Student: What is the starting design, and how does it sit on its target?

The target, a bacterial SET domain protein: MSKRAFSLAVVSSGPQGETAYLSPRCEVIDAPEKGGKTVVARAPIGKDELIAMWSGRLIGSAELATLPDAMRRRTVQVDEDLFLTSLNTTEGADMLNHSCAPNAGLRGQIGIVAMRDIAPGEEVTFDYAMCDSAPYDEFDCGCGAAECRGRVSGEDWRSPALWLRYDGYFSPYLALRIASLKGLRRAS

The binder, a nanobody: QVQLVEYGGGSVQAGGYLRLSCVASGSTVSSLNTGWYRQAPGKERELVASIYSSGDTYYADSVKGRFTISRDNAKNTVYLQMNSLKPEDTAVYYCAAVDLDRSFRLYWGQGTQVTVSS

The predicted pose of the binder on its target:
Amino acid sequence: MSKRAFSLAVVSSGPQGETAYLSPRCEVIDAPEKGGKTVVARAPIGKDELIAMWSGRLIGSAELATLPDAMRRRTVQVDEDLFLTSLNTTEGADMLNHSCAPNAGLRGQIGIVAMRDIAPGEEVTFDYAMCDSAPYDEFDCGCGAAECRGRVSGEDWRSPALWLRYDGYFSPYLALRIASLKGLRRAS
Amino acid sequence: QVQLVEYGGGSVQAGGYLRLSCVASGSTVSSLNTGWYRQAPGKERELVASIYSSGDTYYADSVKGRFTISRDNAKNTVYLQMNSLKPEDTAVYYCAAVDLDRSFRLYWGQGTQVTVSS
Repeated sequence: MSKRAFSLAVVSSGPQGETAYLSPRCEVIDAPEKGGKTVVARAPIGKDELIAMWSGRLIGSAELATLPDAMRRRTVQVDEDLFLTSLNTTEGADMLNHSCAPNAGLRGQIGIVAMRDIAPGEEVTFDYAMCDSAPYDEFDCGCGAAECRGRVSGEDWRSPALWLRYDGYFSPYLALRIASLKGLRRAS
Repeated sequence: QVQLVEYGGGSVQAGGYLRLSCVASGSTVSSLNTGWYRQAPGKERELVASIYSSGDTYYADSVKGRFTISRDNAKNTVYLQMNSLKPEDTAVYYCAAVDLDRSFRLYWGQGTQVTVSS
């Protein structure tokens, strides 16, 4: 059984009393071709540097089923049957979009770090398969990457190809599931 | 940049064995997550075995118990030992690697043909 650890090291740089974190090396910009907003780097970001830290209210799967669509799209799975839903529409951390060829990934349940050095001008993205395993925000993907899966699904975390690519960047609860499926559990 | 070159493909009778090699350059194989993929005609490319920088391994159910992945750090090489080969193992085999210290993308070799005849 994994240890659950919650770390509260939050530095807000947002102008409106934001409760989440987005790195000052990032900028939220309009992306009308994507139907909303996105995050780009405006300065170099080093590998493993913190990019974002989510905030919000923790809910279970029963409450998740009752959320309006807009709130579900601002929700991330953080553990077995545990979801974090953003309380407002102004958090820069919520503007990170999915890519099947991401440059950022999960560290812990709520932290997003660079998977590699990111140059100014790059869009900052992660793969939703790194944290999601329920069918609450599935869609046809238009990210354009050569690696694009075509559809983002709550089952994507089961792909051994993604285990290879995203090693060390899955949410902890998925990392435990994946280790079990690979047969890497150790008796304690 | 990571470069990968596969060796060891060929033709073999069912029940036989082959050993594939994937020689890496541009990065140390011990820092890579490396996988062997295969693609049969008309089928999607599938991952059959992988070895992580940690030394942990994964095998697809279709090859578990017959294939063994390993690496030799001195030769900067990853191997796939394929035993008890079946006609359904016939495919082009590709070495692929991820260097988690530099990039999230897969680097691919050009592939080597394995043909298993009955």

Tutor: All structures and binding outcomes here are computed predictions, not measurements. Numbering runs sequentially along each chain, without an antibody scheme.

The binder sits against a helical stretch of the target and nearby loops. Its Asn33, Tyr52 and Val98 surround the target's Leu164, with Asn33 hydrogen bonding to that residue's backbone and to Asp167. Binder Leu47 and Tyr58 meet target Pro160, while Asp56 and Phe104 reach the loops. This design is our first reference, and each mutant builds on the best so far.

Student: Consider Y52W/F104I. Does it raise, lower, or preserve binding?

Tutor: It sharply lowers predicted binding. In CDR2, Tyr52 lies against the target's Leu164, Asp167 and Lys182. In CDR3, Phe104 covers target Ala101 to Asn103, Met115 and Arg116. The mutant has no reliable placement, so crowding by tryptophan and lost ring surface are only possible explanations.

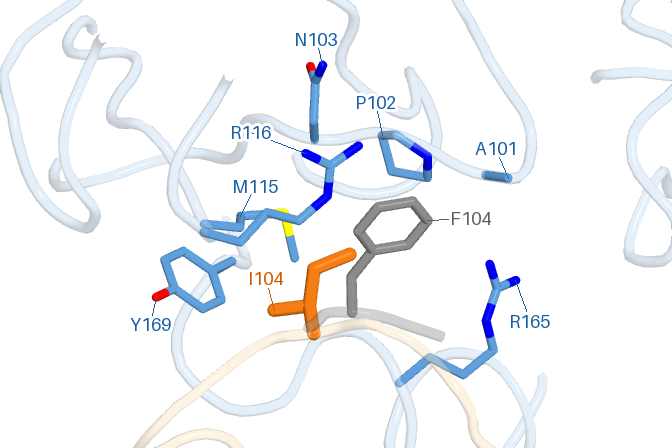
F104I near target Met115 and Arg116, with the old side chain gray, the new one orange and target residues blue. Only one of the repeated predictions is pictured each time, with dashes for its possible hydrogen bonds; a bond that most other predictions lack is treated as absent in the text.

Student: What's the verdict on N33V/T34I?

Tutor: Unfavourable, with far weaker predicted binding. No dependable pose emerges. In CDR1, Thr34 only grazes the target's Leu164, but valine's side chain cannot make Asn33's hydrogen bonds, which makes N33V the likelier cause.

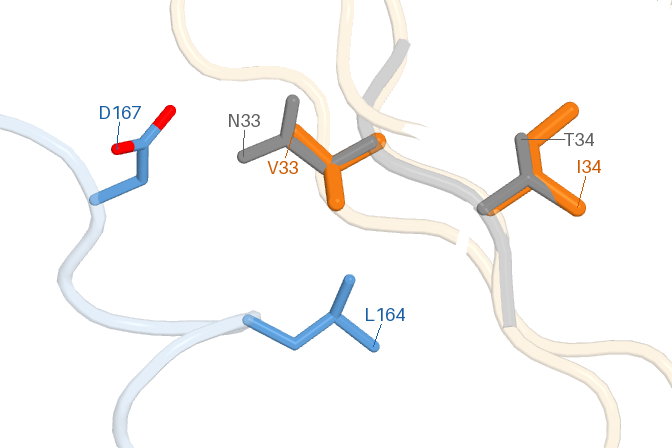
N33V/T34I laid onto the reference pose, beside target Leu164 and Asp167.

Student: Would D56Y/F104T be considered affinity-maturing?

Tutor: No, it erodes predicted affinity. Tyr56 keeps Asp56's contact with target Leu184 and hydrogen bonds to Lys182's backbone. Thr104 bonds to Pro102's backbone but keeps only Met115 from the ring's packing. Binder Val98 also leaves Leu164 and Arg165, so the new bonds may not repay the lost packing.

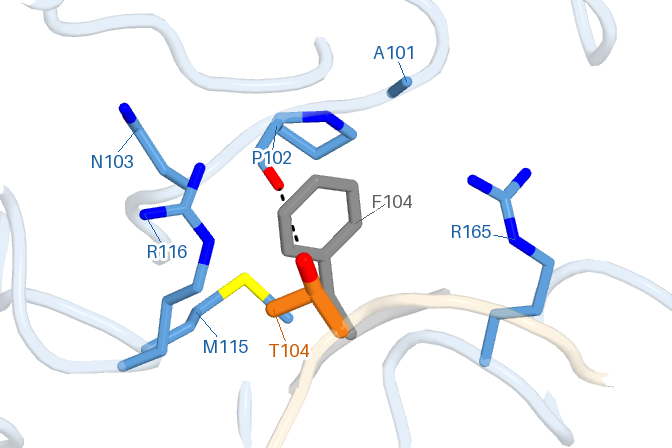
F104T near target Pro102, Met115 and Arg116.

Student: Does V98K/L100R raise, lower, or preserve binding?

Tutor: It lowers predicted binding greatly, leaving the pose uncertain. In CDR3, Val98 rests on target Leu164 and Arg165, and Leu100's backbone bonds to Lys47. Lysine at 98 plausibly puts a charge against a greasy leucine and a like-charged arginine, though L100R may contribute.

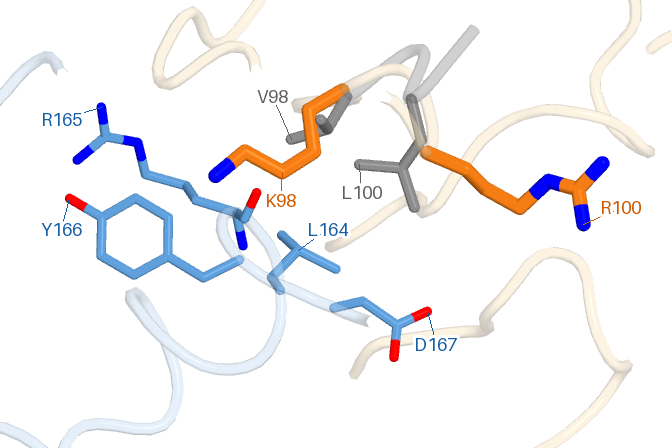
V98K/L100R laid onto the reference pose, near target Leu164, Arg165 and Asp167.

Student: What's the verdict on Y52F/L100K?

Tutor: Favourable: predicted binding improves, and this becomes the reference. Without the hydroxyl, Phe52 keeps the target's Leu164 and Lys182, trading Asp167 for Trp163. Lys100 loses the backbone bond and only brushes Lys47 and Asp167, though its charge could suit the latter. Binder Asp56 gains a salt bridge to Lys182. Neither edit can take sole credit.

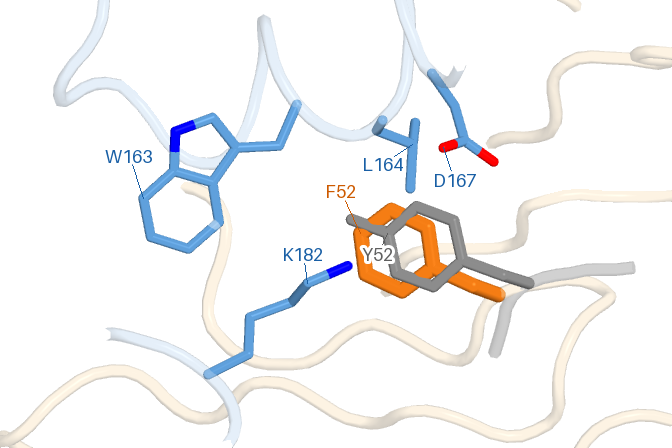
Y52F among target Trp163, Leu164, Asp167 and Lys182.

Student: Is N33R/V98M affinity-maturing?

Tutor: No, predicted affinity drops steeply. The binder finds no trustworthy position. Both new side chains are longer, and may not fit where Asn33 bonds to the target's Leu164 and Asp167, and Val98 meets Arg165.

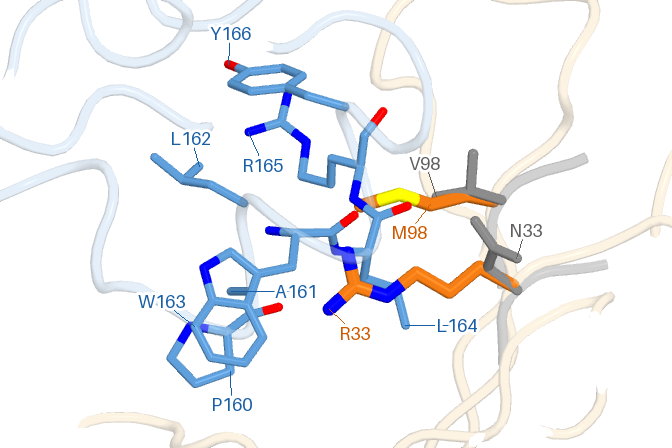
N33R/V98M laid onto the reference pose, along target Pro160 to Tyr166.

Student: Consider F52Y/T57I. What happens to binding?

Tutor: Predicted binding is roughly preserved, so the reference stays. Tyr52 keeps Phe52's packing and adds target Asp167 and a hydrogen bond to Leu164's backbone, without evident benefit. In CDR2, Ile57 skims Lys182 and Arg186 just as threonine does.

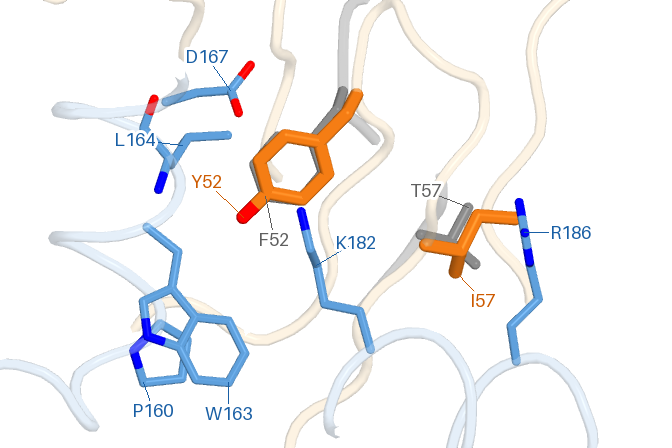
F52Y/T57I near target Trp163, Leu164, Lys182 and Arg186.

Student: And the verdict on R102G/F104H?

Tutor: Favourable, with stronger predicted binding, so both edits join the reference. His104 lies on the target's Met115 and Tyr169, as Phe104 does by this stage. Binder Arg102 and its replacement both make only glancing contact, so contacts don't explain the gain. Removing a positive charge near target Lys47 and Arg116 might help, or glycine might ease CDR3's turn.

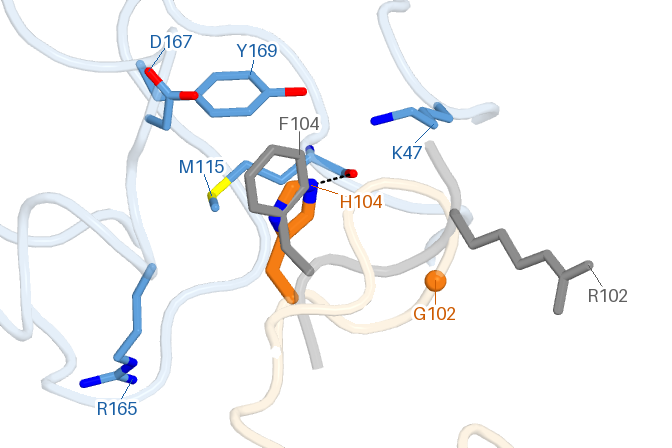
R102G/F104H near target Lys47, Met115 and Tyr169.

Student: Would S50L/D56L mature affinity?

Tutor: No, predicted affinity falls. In CDR2, Ser50 hardly reaches the target, whereas Leu50 presses on Pro160 and Leu164. But binder Phe52 loses Leu164, perhaps displaced, and Leu56 has no lasting contact to replace Asp56's with Leu184.

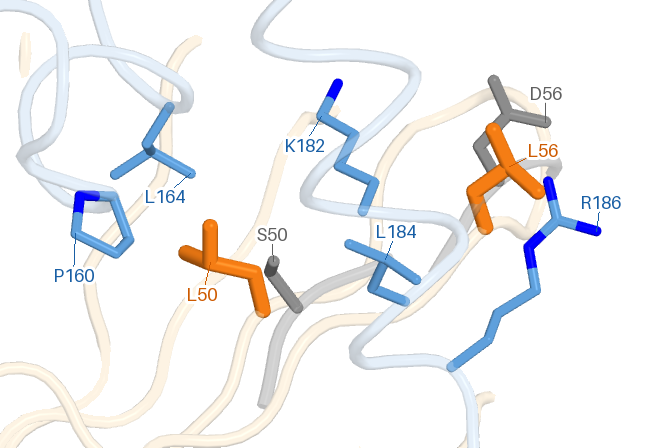
S50L/D56L near target Pro160, Leu164 and Leu184.

Student: Does N33R/G35R raise, lower, or preserve binding?

Tutor: It lowers predicted binding severely, and no convincing pose remains. Asn33's amide is gone, and Gly35, at the fringe of the target's Leu164, becomes large and charged. Two arginines probably overfill this space.

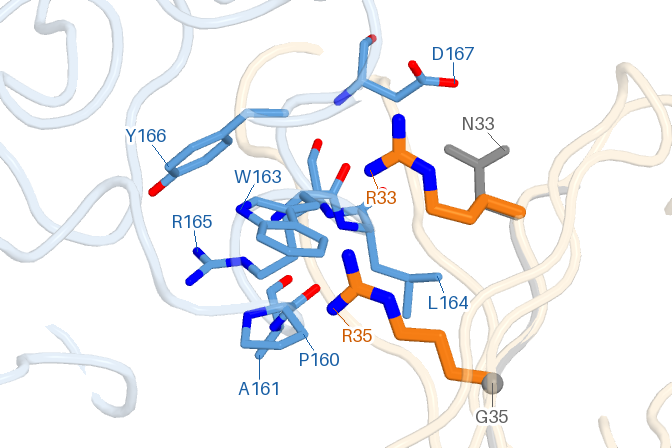
N33R/G35R laid onto the reference pose, near target Trp163, Leu164 and Asp167.

Student: What's the verdict on T34M/D56F?

Tutor: Unfavourable, with weaker predicted binding. Met34 stays as marginal as threonine. Phe56 rests on target Lys182 instead of Leu184. Despite gains elsewhere, binder Tyr58 loses Trp163 and Val98 loses Leu164, suggesting a shift away from the central packing.

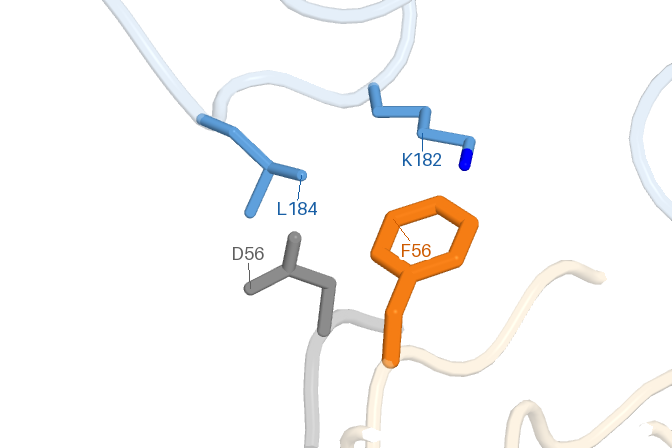
D56F beside target Lys182 and Leu184.

Student: Is N33R/T57Q an affinity-maturing change?

Tutor: No, predicted affinity is far lower. Arg33 bonds to the backbones of target Leu164 and Arg165, but loses Asn33's packing on Leu164 and its hydrogen bond to Asp167. Gln57 gives up a faint contact with Lys182, and binder Tyr58 leaves Pro160. Arginine apparently cannot reproduce the short amide's fit, even beside an aspartate.

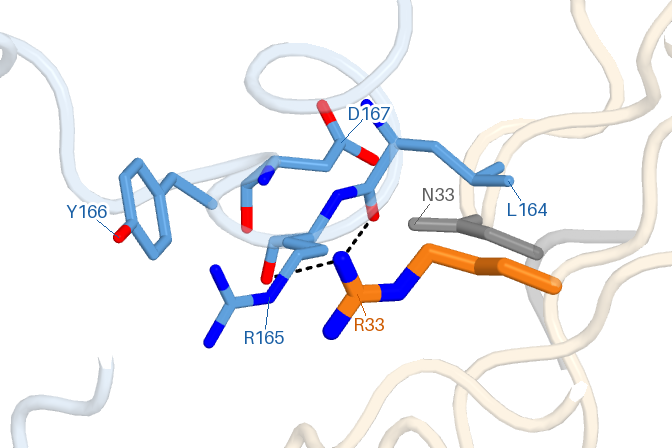
N33R beside target Leu164, Arg165 and Asp167.

Student: Consider T34I/T57P. Does binding change?

Tutor: Predicted binding holds about level, and the reference stands. Ile34 grazes target Leu164 like threonine, Pro57 drops the faint Lys182 contact, and binder Lys64 picks up Arg185. Tolerance of T34I here points further to N33V as the earlier problem.

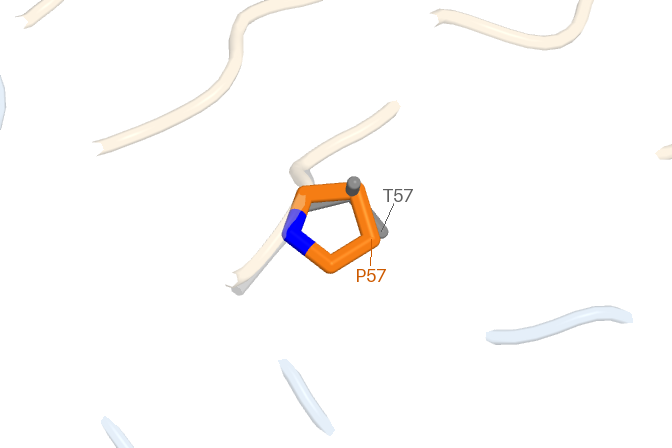
T57P, with no target residue near enough to draw.

Student: What's the verdict on D56Q/H104Y?

Tutor: Unfavourable: predicted binding is much weaker. Tyr104 keeps His104's partners, target Met115 and Tyr169, and adds Arg165 and a hydrogen bond to Asp167's backbone. Gln56 loses Leu184 and only brushes Lys182. The lost negative charge may matter, but the contacts hardly explain so large a drop.

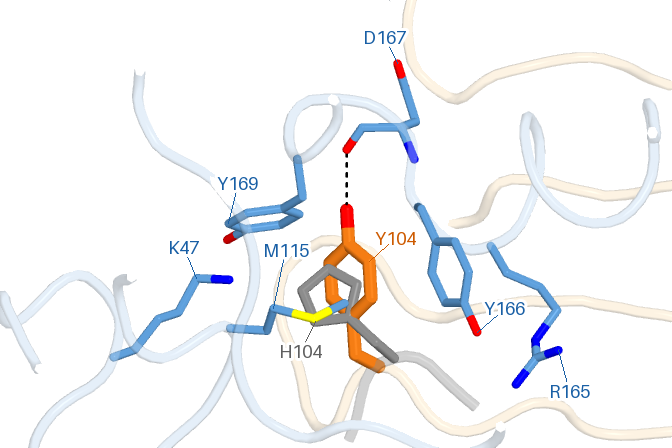
H104Y among target Met115, Arg165, Asp167 and Tyr169.

Student: Would F52Y/G102S mature affinity?

Tutor: No, predicted affinity stays about flat, and neither edit is kept. Either ring at 52 meets the target's Trp163, Leu164, Asp167 and Lys182, and Ser102 skims Met115 and Arg116 like glycine. The hydroxyl again seems optional, hinting that L100K mattered more than Y52F.

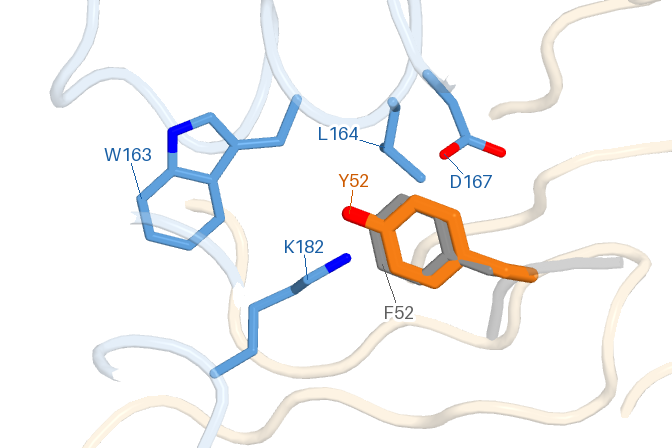
F52Y among target Trp163, Leu164, Asp167 and Lys182.

Student: Does D56W/G102E raise, lower, or preserve binding?

Tutor: It lowers predicted binding. Trp56 leaves target Leu184 for Trp163, Lys182 and Arg185, and bonds to Lys182's backbone. Binder Tyr58 loses Trp163, so the new ring may be competing with it. Glu102 trades glycine's faint contacts for a faint one with Lys47.

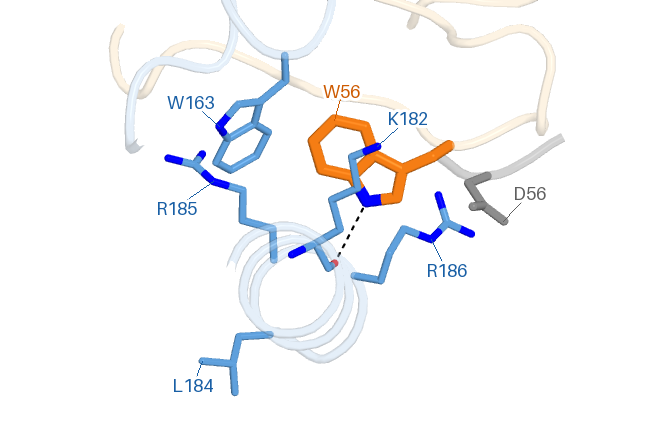
D56W near target Trp163, Lys182, Leu184 and Arg185.

Student: Which design is best overall?

Tutor: The one carrying Y52F/L100K/R102G/F104H, predicted to bind far better than the start, with a confidently modelled interface. In that model, Lys100 forms a salt bridge with target Asp167 and a backbone hydrogen bond to Lys47.

Its sequence: QVQLVEYGGGSVQAGGYLRLSCVASGSTVSSLNTGWYRQAPGKERELVASIFSSGDTYYADSVKGRFTISRDNAKNTVYLQMNSLKPEDTAVYYCAAVDKDGSHRLYWGQGTQVTVSS

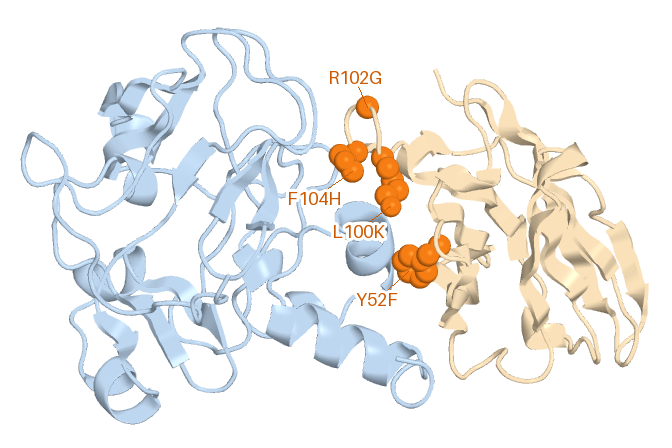
The final complex, with the target pale blue, the binder pale orange and side chains that differ from the start as orange spheres.

Student: So what does this target want from a binder?

Tutor: The predictions favor a close fit around the target's Leu164: a short amide at binder position 33 that also bonds to Asp167, phenylalanine or tyrosine at 52, and a compact valine at 98. Binder Leu47 and Tyr58 cover target Pro160, with Tyr58 also on Trp163 and Lys182. In CDR3, they favor lysine at 100 near Asp167, glycine or serine at 102, and histidine at 104 against Met115 and Tyr169. Positions 34 and 57 seem more permissive.

They disfavor replacing Asn33 or lengthening Val98. Every mutant lacking Asp56 also fares worse, perhaps because its charge suits the target's nearby Lys182. Since all edits come in pairs, these preferences are inferences. Extra contacts repeatedly bring no predicted gain, especially when existing packing on Leu164 or Trp163 is lost.